The target is a bacterial sensory transduction regulator from Halobacteriales.

Target sequence: MANEDAELGHDMLSDEARERLRIIARTAVGDSLRSVTYFTRTDFEQVYLRSDLERDADLSSFIGAEWQSFQLTQDTYGASELGDYQYTIRAFENGYLLRVTTDREGVFITTDGLTMTDVESCASALEETLENWREGNLGEPEDE

Starting nanobody, numbered sequentially along the chain: EVQLVESGGGLVQAGGSLRLSCVASGITISSKRMAWYRQPPGNERDWVATIVGDRTKYADSVKGRFTVSRDNAKNTLYLQMNSLEPEDTATYYCWDFANEIWGQGTLVTVSS

Here is the predicted structure of the unmutated complex.
């Protein structure tokens, strides 16, 4: 059966949660911010898109790729000496993507420019936000 | 309890200047990442400026006209607004990044 609910992502977050993600990203990277997208294994919501840009029609496909990349990274490096996963940066001709992912959900932002100081503060704040949401209603502790 | 209290808003004619203050209590703001946001009537909050340590960033719409600074001895963040335009009319908020706390806001109205 085809999934007629492909558009459910736009109502995943409360107004307060959307604003929190937007504020974290905008305070960190300013007008370089292009977009902010929250996602789970099955759905997504773009909570910010800079006014000079148009929503990418391939967004659901990009999110699928982000989950595959995260899973491959965990399968490959999960026991490595580098320690636990923290965040992913992707660099492209026209910008950057910063992604923070847990085993259930994630946020990625896209930017025109990105400094490591901005990455560290933004990623830390996003990770803390996702962890608080996880503790409130979602899951088991990581350490069983 | 952490609180941020903005002041200094008011009615000003286009081309005028205002200085907003954000007094912090319950935290020390020196070196911390702090921001100014504004909310025009009927619109969402929009980013104005960020200060962290000695570095500042500004929205393109306010560059050259607005300056963010802080006075560590008074635990106060400032926004100096020059060459004000009617489009600058908004409620202005300060934001503490680490604690994720807003002030109550101060209204700036710029008349033509």
């Amino acid at each position: 059966m085809a999934n007629e609910d492909a558009e459910l992502g736009h109502d995943m977050l409360s107004d307060e949660a959307r604003e929190r993600l937007r504020i974290i990203a905008r305070t960190a990277v300013g007008d370089s911010l292009r977009s902010v997208t929250y996602f789970t294994r099955t759905d997504f919501e773009q909570v910010y898109l800079r006014s000079d840009l148009e929503r990418d029609a391939d967004l659901s496909s990009f999110i699928g790729a982000e989950w595959q990349s995260f899973q491959l990274t965990q399968d490959t490096y999960g026991a490595s000496e580098l320690g636990d996963y923290q965040y992913t940066i992707r660099a492209f001709e026209n910008g950057y993507l910063l992604r923070v992912t847990t085993d259930r959900e994630g946020v990625f932002i896209t930017t025109d420019g990105l400094t490591m100081t901005d990455v560290e503060s933004c990623a830390s704040a996003l990770e803390e936000t996702l962890e608080n949401w996880r503790e409130g209603n979602l899951g088991e502790p990581e350490d069983e | 309890e952490v609180q941020l209290v903005e002041s200094g808003g008011g009615l000003v004619q286009a081309g005028g200047s205002l200085r907003l203050s954000c007094v912090a209590s319950g935290i020390t703001i020196s070196s911390k990442r702090m921001a100014w946001y504004r909310q025009p009537p009927g619109n969402e909050r929009d980013w104005v400026a960020t200060i962290v340590g000695d570095r500042t960033k500004y929205a393109d719409s306010v560059k050259g006209r607005f300056t963010v600074s802080r006075d560590n001895a008074k635990n106060t963040l400032y926004l100096q607004m020059n060459s004000l335009e009617p489009e600058d009319t908004a409620t202005y908020y300060c934001w503490d990044f680490a604690n994720e706390i807003w002030g109550q806001g101060t209204l700036v109205t710029v008349s033509s």

All structures and binding outcomes here are predictions from modelled complexes; none is measured.

## Mutant 1: F97Y and E100D

With the starting nanobody as the reference, the predicted affinity for F97Y plus E100D is severely compromised. In the reference's CDR3, F97 lies against the target's helical residues I24, T27, S121 and A125, while E100 forms a salt bridge with target R20. The mutant cannot be placed reliably. A hydroxyl added in a largely nonpolar site and a shortened acid could each be responsible.

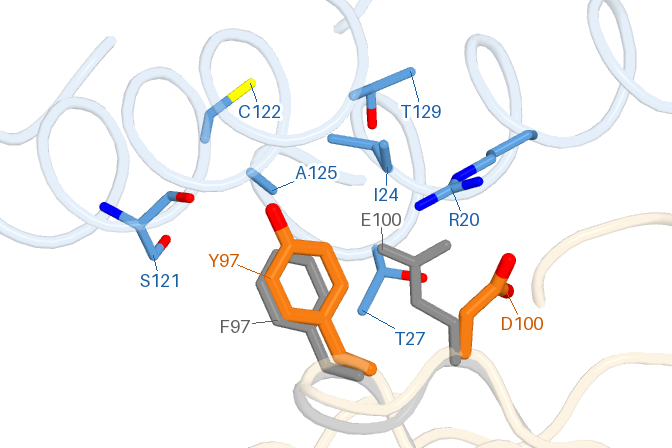
F97Y and E100D laid onto the reference pose near target R20, I24, T27, S121 and A125, with old side chains gray, new ones orange and target residues blue. Only one of the repeated predictions is pictured each time, with dashes for its possible hydrogen bonds; the discussion ignores those that don't recur across predictions.

## Mutant 2: E100D

With E100D alone, the binder is predicted to hold the target less firmly. The shorter acid still pairs with target R20 and also rests against it, so the contacts do not explain the decline. This loss is smaller than that of mutant 1, suggesting that F97Y adds a cost there.

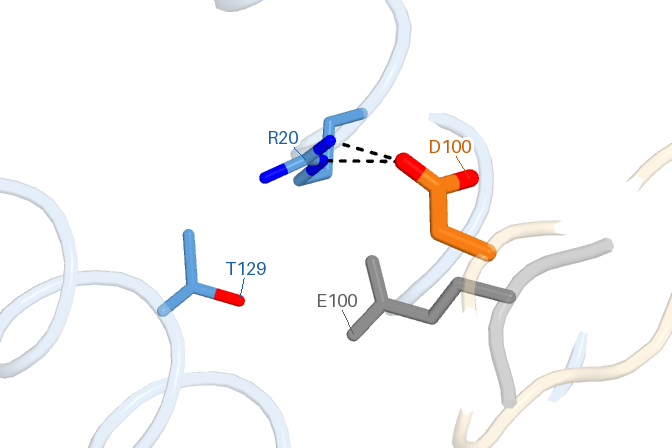
E100D with target R20 and T129.

## Mutant 3: R55Y

Mutant R55Y is flagged for lower predicted affinity. R55, in the binder's CDR2, only grazes target T117, and tyrosine finds no lasting partner. So faint a contact explains little, though a positive charge may be useful near the acidic target D118.

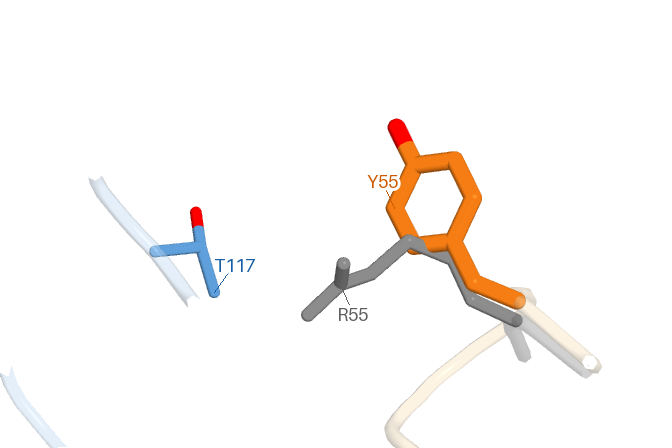
R55Y with target T117.

## Mutant 4: T50N

Predicted affinity for T50N is badly compromised. The binder's T50, also in CDR2, hydrogen-bonds to the backbone of target T27, and with asparagine no dependable complex emerges. An amide can hydrogen-bond too, but its different reach and shape may not suit a partner fixed in a helix.

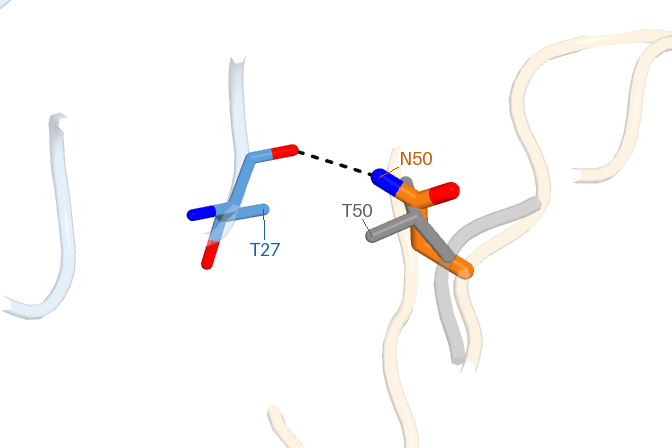
T50N with target T27.

## Mutant 5: F97W and E100R

With F97W and E100R, the binder is expected to hold the target far less firmly. Its placement becomes uncertain. Tryptophan may crowd the site that binder F97 fills between the target helices, and arginine puts a positive charge where an acid paired with target R20. Either could account for the result.

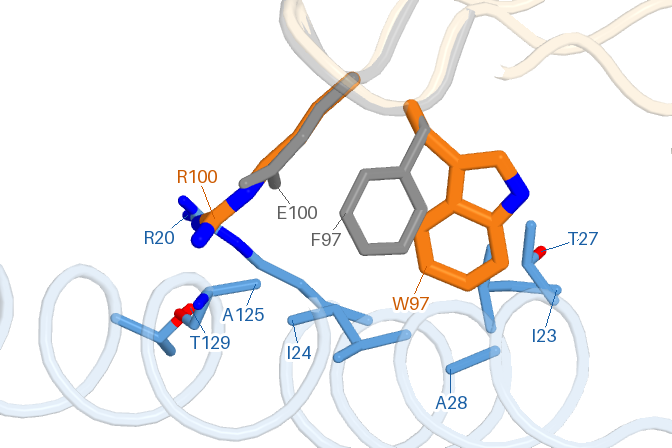
F97W and E100R laid onto the reference pose near target R20, I24, T27, A125 and T129.

## Mutant 6: A59P and F97V

The mutant carrying A59P and F97V is flagged for a steep fall in predicted affinity. No reliable binding mode appears. The binder's A59, in CDR2, only brushes target D31, but proline could distort the backbone beside binder D60, which hydrogen-bonds to D31. Valine may be too short to fill the space that F97 occupies. The effects cannot be separated.

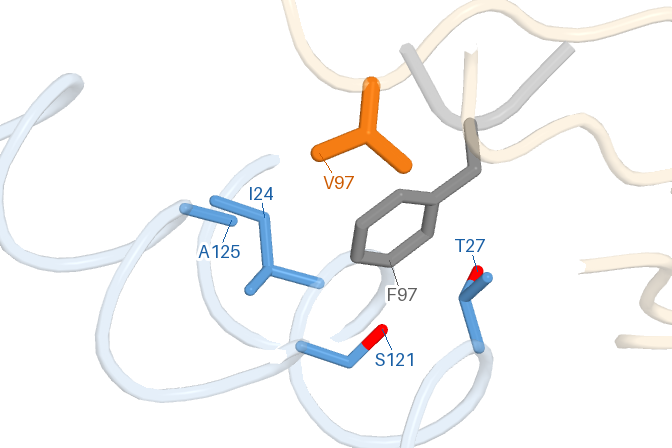
F97V with target I24, T27, S121 and A125.

## Mutant 7: K57N and E100Q

Predicted affinity for K57N plus E100Q is improved, and this mutant becomes the reference. In the binder's CDR2, K57 gives up a hydrogen bond to the backbone of target A28 and a salt bridge with D118; N57 merely skims target V29 and G30. Binder R55 now pairs with D118 instead. Q100 trades the salt bridge with target R20 for a hydrogen bond and lies against R20 and I24.

Elsewhere, binder W95 gains contact with R20, while framework D46 loses its salt bridge with target R26. A neutral amide plausibly suits the partly nonpolar surroundings of position 100, but neither swap is tested alone, so the credit belongs to the pair.

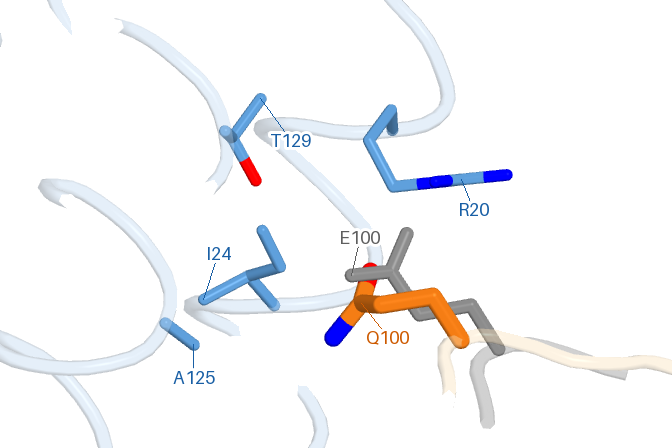
E100Q with target R20, I24, A125 and T129.

## Mutant 8: R33L

With R33L, the binder's predicted hold on the target is much weaker. R33, in CDR1, rests on target T27, forms a salt bridge with D118 and hydrogen-bonds to S121. Leucine cannot make those polar interactions, and it touches target I24 in a complex with a different orientation. The arginine therefore seems to help set how the nanobody sits.

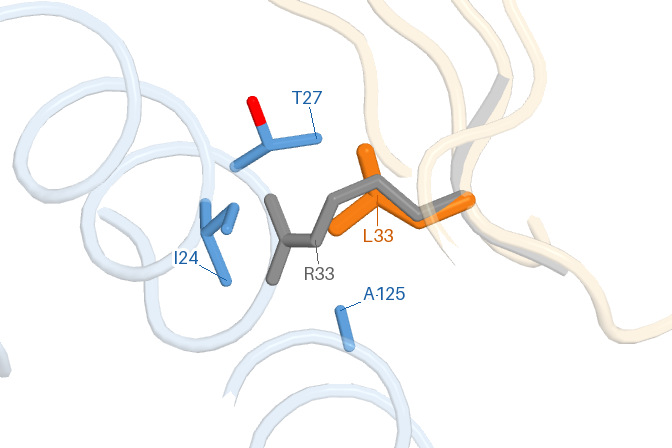
R33L with target I24, T27 and A125, the old binder laid onto the new pose.

## Mutant 9: R33N

Mutant R33N is flagged for sharply reduced predicted affinity. Asparagine is polar, but it lacks the length and charge with which binder R33 engages target D118 and S121, and the complex is left unresolved. Together with the leucine result, this suggests that neither nonpolar bulk nor polarity alone replaces arginine.

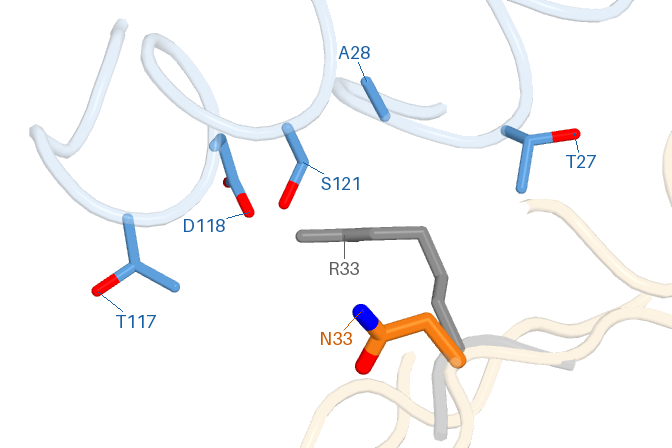
R33N laid onto the reference pose near target T27, A28, T117, D118 and S121.

## Mutant 10: T50Y

Predicted affinity for T50Y is compromised. The ring lies against target T27, but the threonine's hydrogen bond to that residue's backbone is gone. Binder R33 gains hydrogen bonds to the backbone of target T27 and A28, while binder W95 loses touch with R20. The interface appears to adjust around the larger residue without recovering what it loses.

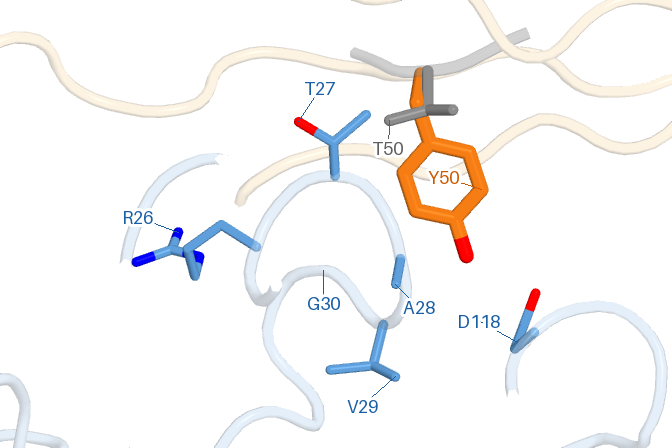
T50Y beside the target stretch from R26 to G30, and D118.

## Mutant 11: T50S and R55Y

With T50S and R55Y, the binder is modelled as holding the target less firmly. Serine keeps the hydrogen bond to the backbone of target T27. Tyrosine forfeits binder R55's salt bridge with target D118 and makes no stable contact, and binder W95 again leaves R20. R55Y was also unfavorable in mutant 3, making it a likely contributor, though the loss of threonine's methyl group may matter too.

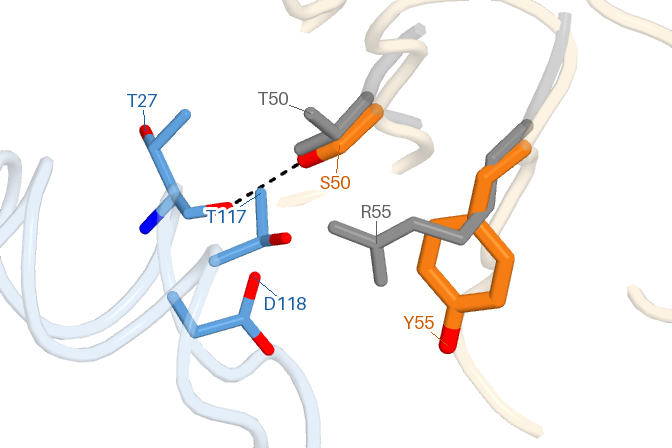
T50S and R55Y with target T27, T117 and D118.

## Mutant 12: T50V and W95H

The mutant with T50V and W95H is flagged for a large drop in predicted affinity. It has no well-defined position on the target. Valine matches the shape of binder T50 but lacks the hydroxyl that bonds to target T27. Histidine is smaller and more polar than W95, the CDR3 residue covering target R20, I23 and T27. Both swaps are plausible causes.

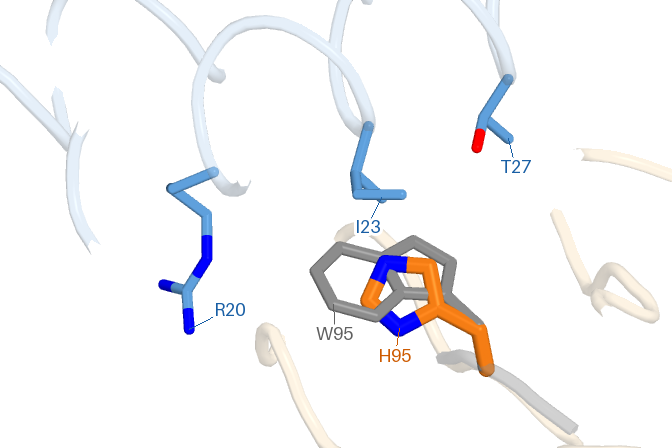
W95H laid onto the reference pose near target R20, I23 and T27.

## Mutant 13: R33Y and F97V

Predicted affinity for R33Y plus F97V is heavily compromised. The model settles on no trustworthy arrangement. Tyrosine removes the charge that pairs with target D118, while valine offers less surface to target I24 and A125. Other swaps of binder R33 are very costly on their own, so this mutant says little about valine itself.

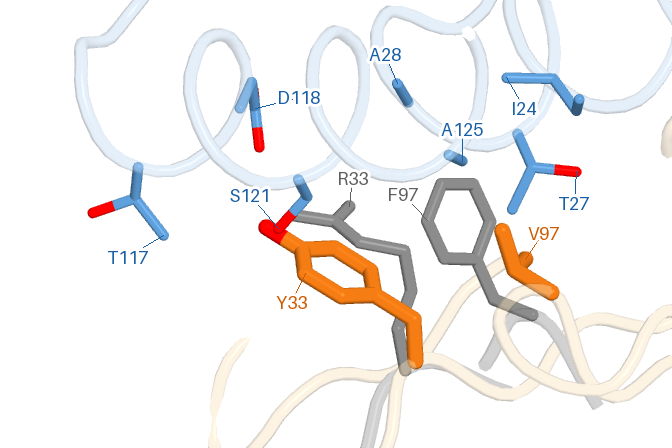
R33Y and F97V laid onto the reference pose near target I24, T27, D118, S121 and A125.

## Mutant 14: W95K

With W95K, the binder is predicted to hold the target far less firmly. No convincing complex forms in the model. Lysine replaces the broad ring over target I23 and T27 with a thin, flexible chain and brings a positive charge near target R20. Lost packing, repulsion or both may be at work.

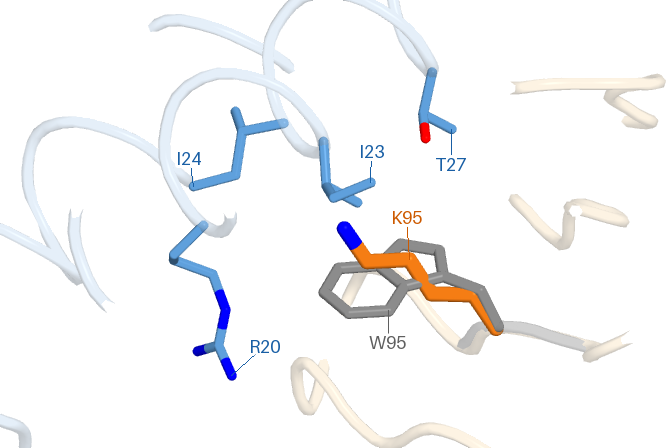
W95K laid onto the reference pose near target R20, I23, I24 and T27.

## Mutant 15: T50Y and A98S

The mutant with T50Y and A98S is flagged for much lower predicted affinity. Binder Y50 contacts target T27 and A28 in place of the threonine's hydrogen bond. As in mutant 10, binder R33 bonds to the backbone of T27 and W95 loses target R20. In CDR3, A98 just reaches target E128, whereas serine has no consistent partner. The drop exceeds that of T50Y alone, implicating A98S, although such a marginal contact does not explain why.

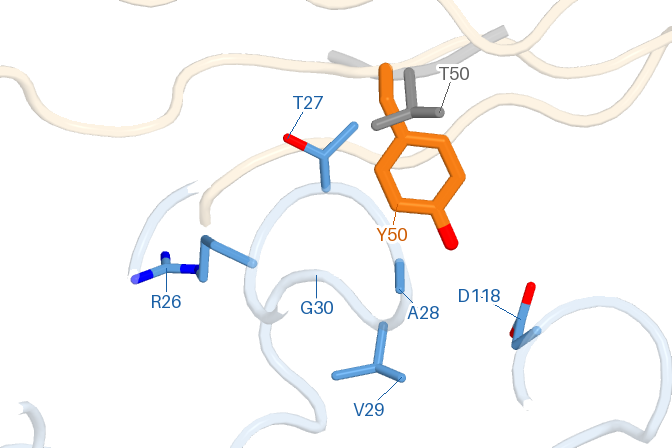
T50Y beside the target stretch from R26 to G30, and D118.

## Mutant 16: F97L

Predicted affinity for F97L is improved, and this mutant, which retains K57N and E100Q, becomes the reference. Leucine touches the same target residues as phenylalanine: I24, T27, S121 and A125. Nearby, binder R33 gains packing against target A28 and a hydrogen bond to its backbone, and binder W95 gains a hydrogen bond to T27.

Leucine may fill the site while letting its neighbors settle closer. That reading fits the poor showing of mutants with bulkier tyrosine or tryptophan or shorter valine, although each carries a second swap.

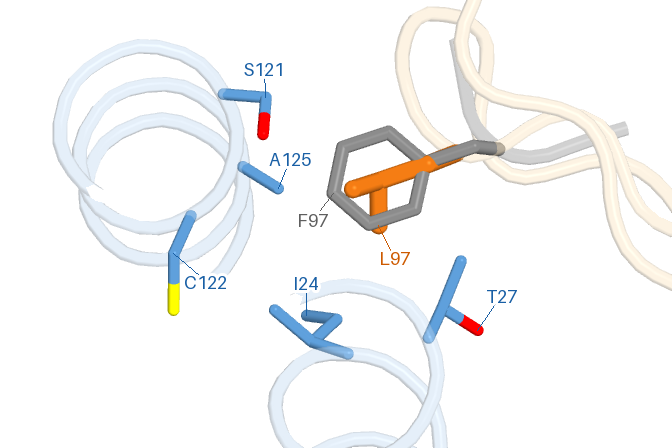
F97L with target I24, T27, S121, C122 and A125.

## Mutant 17: A98K and Q100E

With A98K and Q100E, the binder's expected hold on the target weakens greatly. Binder K98 only brushes target E128, as alanine does, and forms no salt bridge. In the reference, Q100 hydrogen-bonds to target R20, T129 and the backbone of A125, and lies against I24. Glutamate restores the salt bridge with R20 but loses the other partners, while binder W95 loses its contact with R20 and its hydrogen bond to T27.

Glutamine can donate hydrogen bonds and charged glutamate cannot, which may explain part of the loss. A contribution from A98K remains possible.

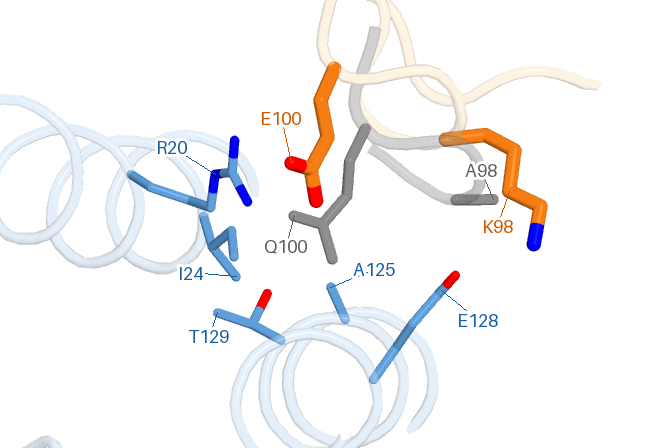
A98K and Q100E with target R20, I24, A125, E128 and T129.

## The resulting design

The best design overall is mutant 16, carrying K57N, F97L and E100Q. It is predicted to bind far better than the starting nanobody, and its interface is modelled with confidence.

Final sequence: EVQLVESGGGLVQAGGSLRLSCVASGITISSKRMAWYRQPPGNERDWVATIVGDRTNYADSVKGRFTVSRDNAKNTLYLQMNSLEPEDTATYYCWDLANQIWGQGTLVTVSS

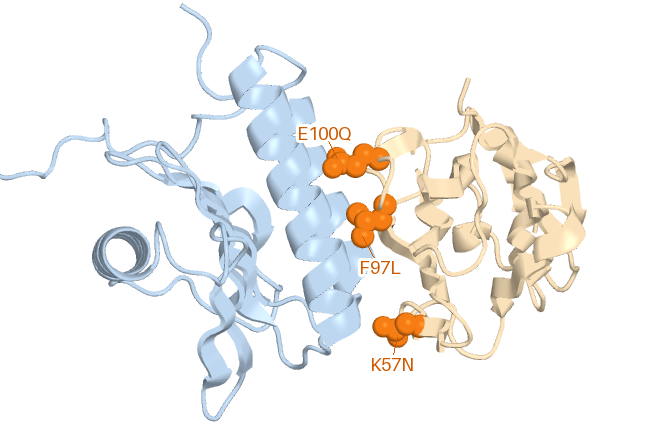
The whole final complex, with the target pale blue, the binder pale orange and side chains that differ from the start as orange spheres.

## What the target wants

The predictions favor a binder that covers the helical surface around target I23, I24 and T27 and meets D118 with positive charge. On the binder, that means arginine at 33 and 55, a broad tryptophan ring at 95, and a medium-sized nonpolar leucine at 97. Threonine is preferred at 50, where its hydroxyl reaches the target backbone. Glutamine at 100 links target R20 to A125 and T129, though its predicted benefit is seen only together with K57N.

The binder's framework also carries the interface: Y37 engages target I23 and T27, W102 covers I23, W47 lies over R26, G30 and D31, and E44 pairs with R22. Binder D60 hydrogen-bonds to target D31 despite their like charges. None of these positions is varied, so their preferences remain untested.

The predictions argue against removing either arginine, putting lysine at 95, or placing asparagine or tyrosine at 50. With less certainty, they disfavor larger rings or valine at 97, charged residues at 100, and replacing alanine at 98. A salt bridge is no guarantee of better predicted binding here: the favored design gives up those at positions 57 and 100 and has a wider network of packing and hydrogen bonds around binder R33, W95 and Q100.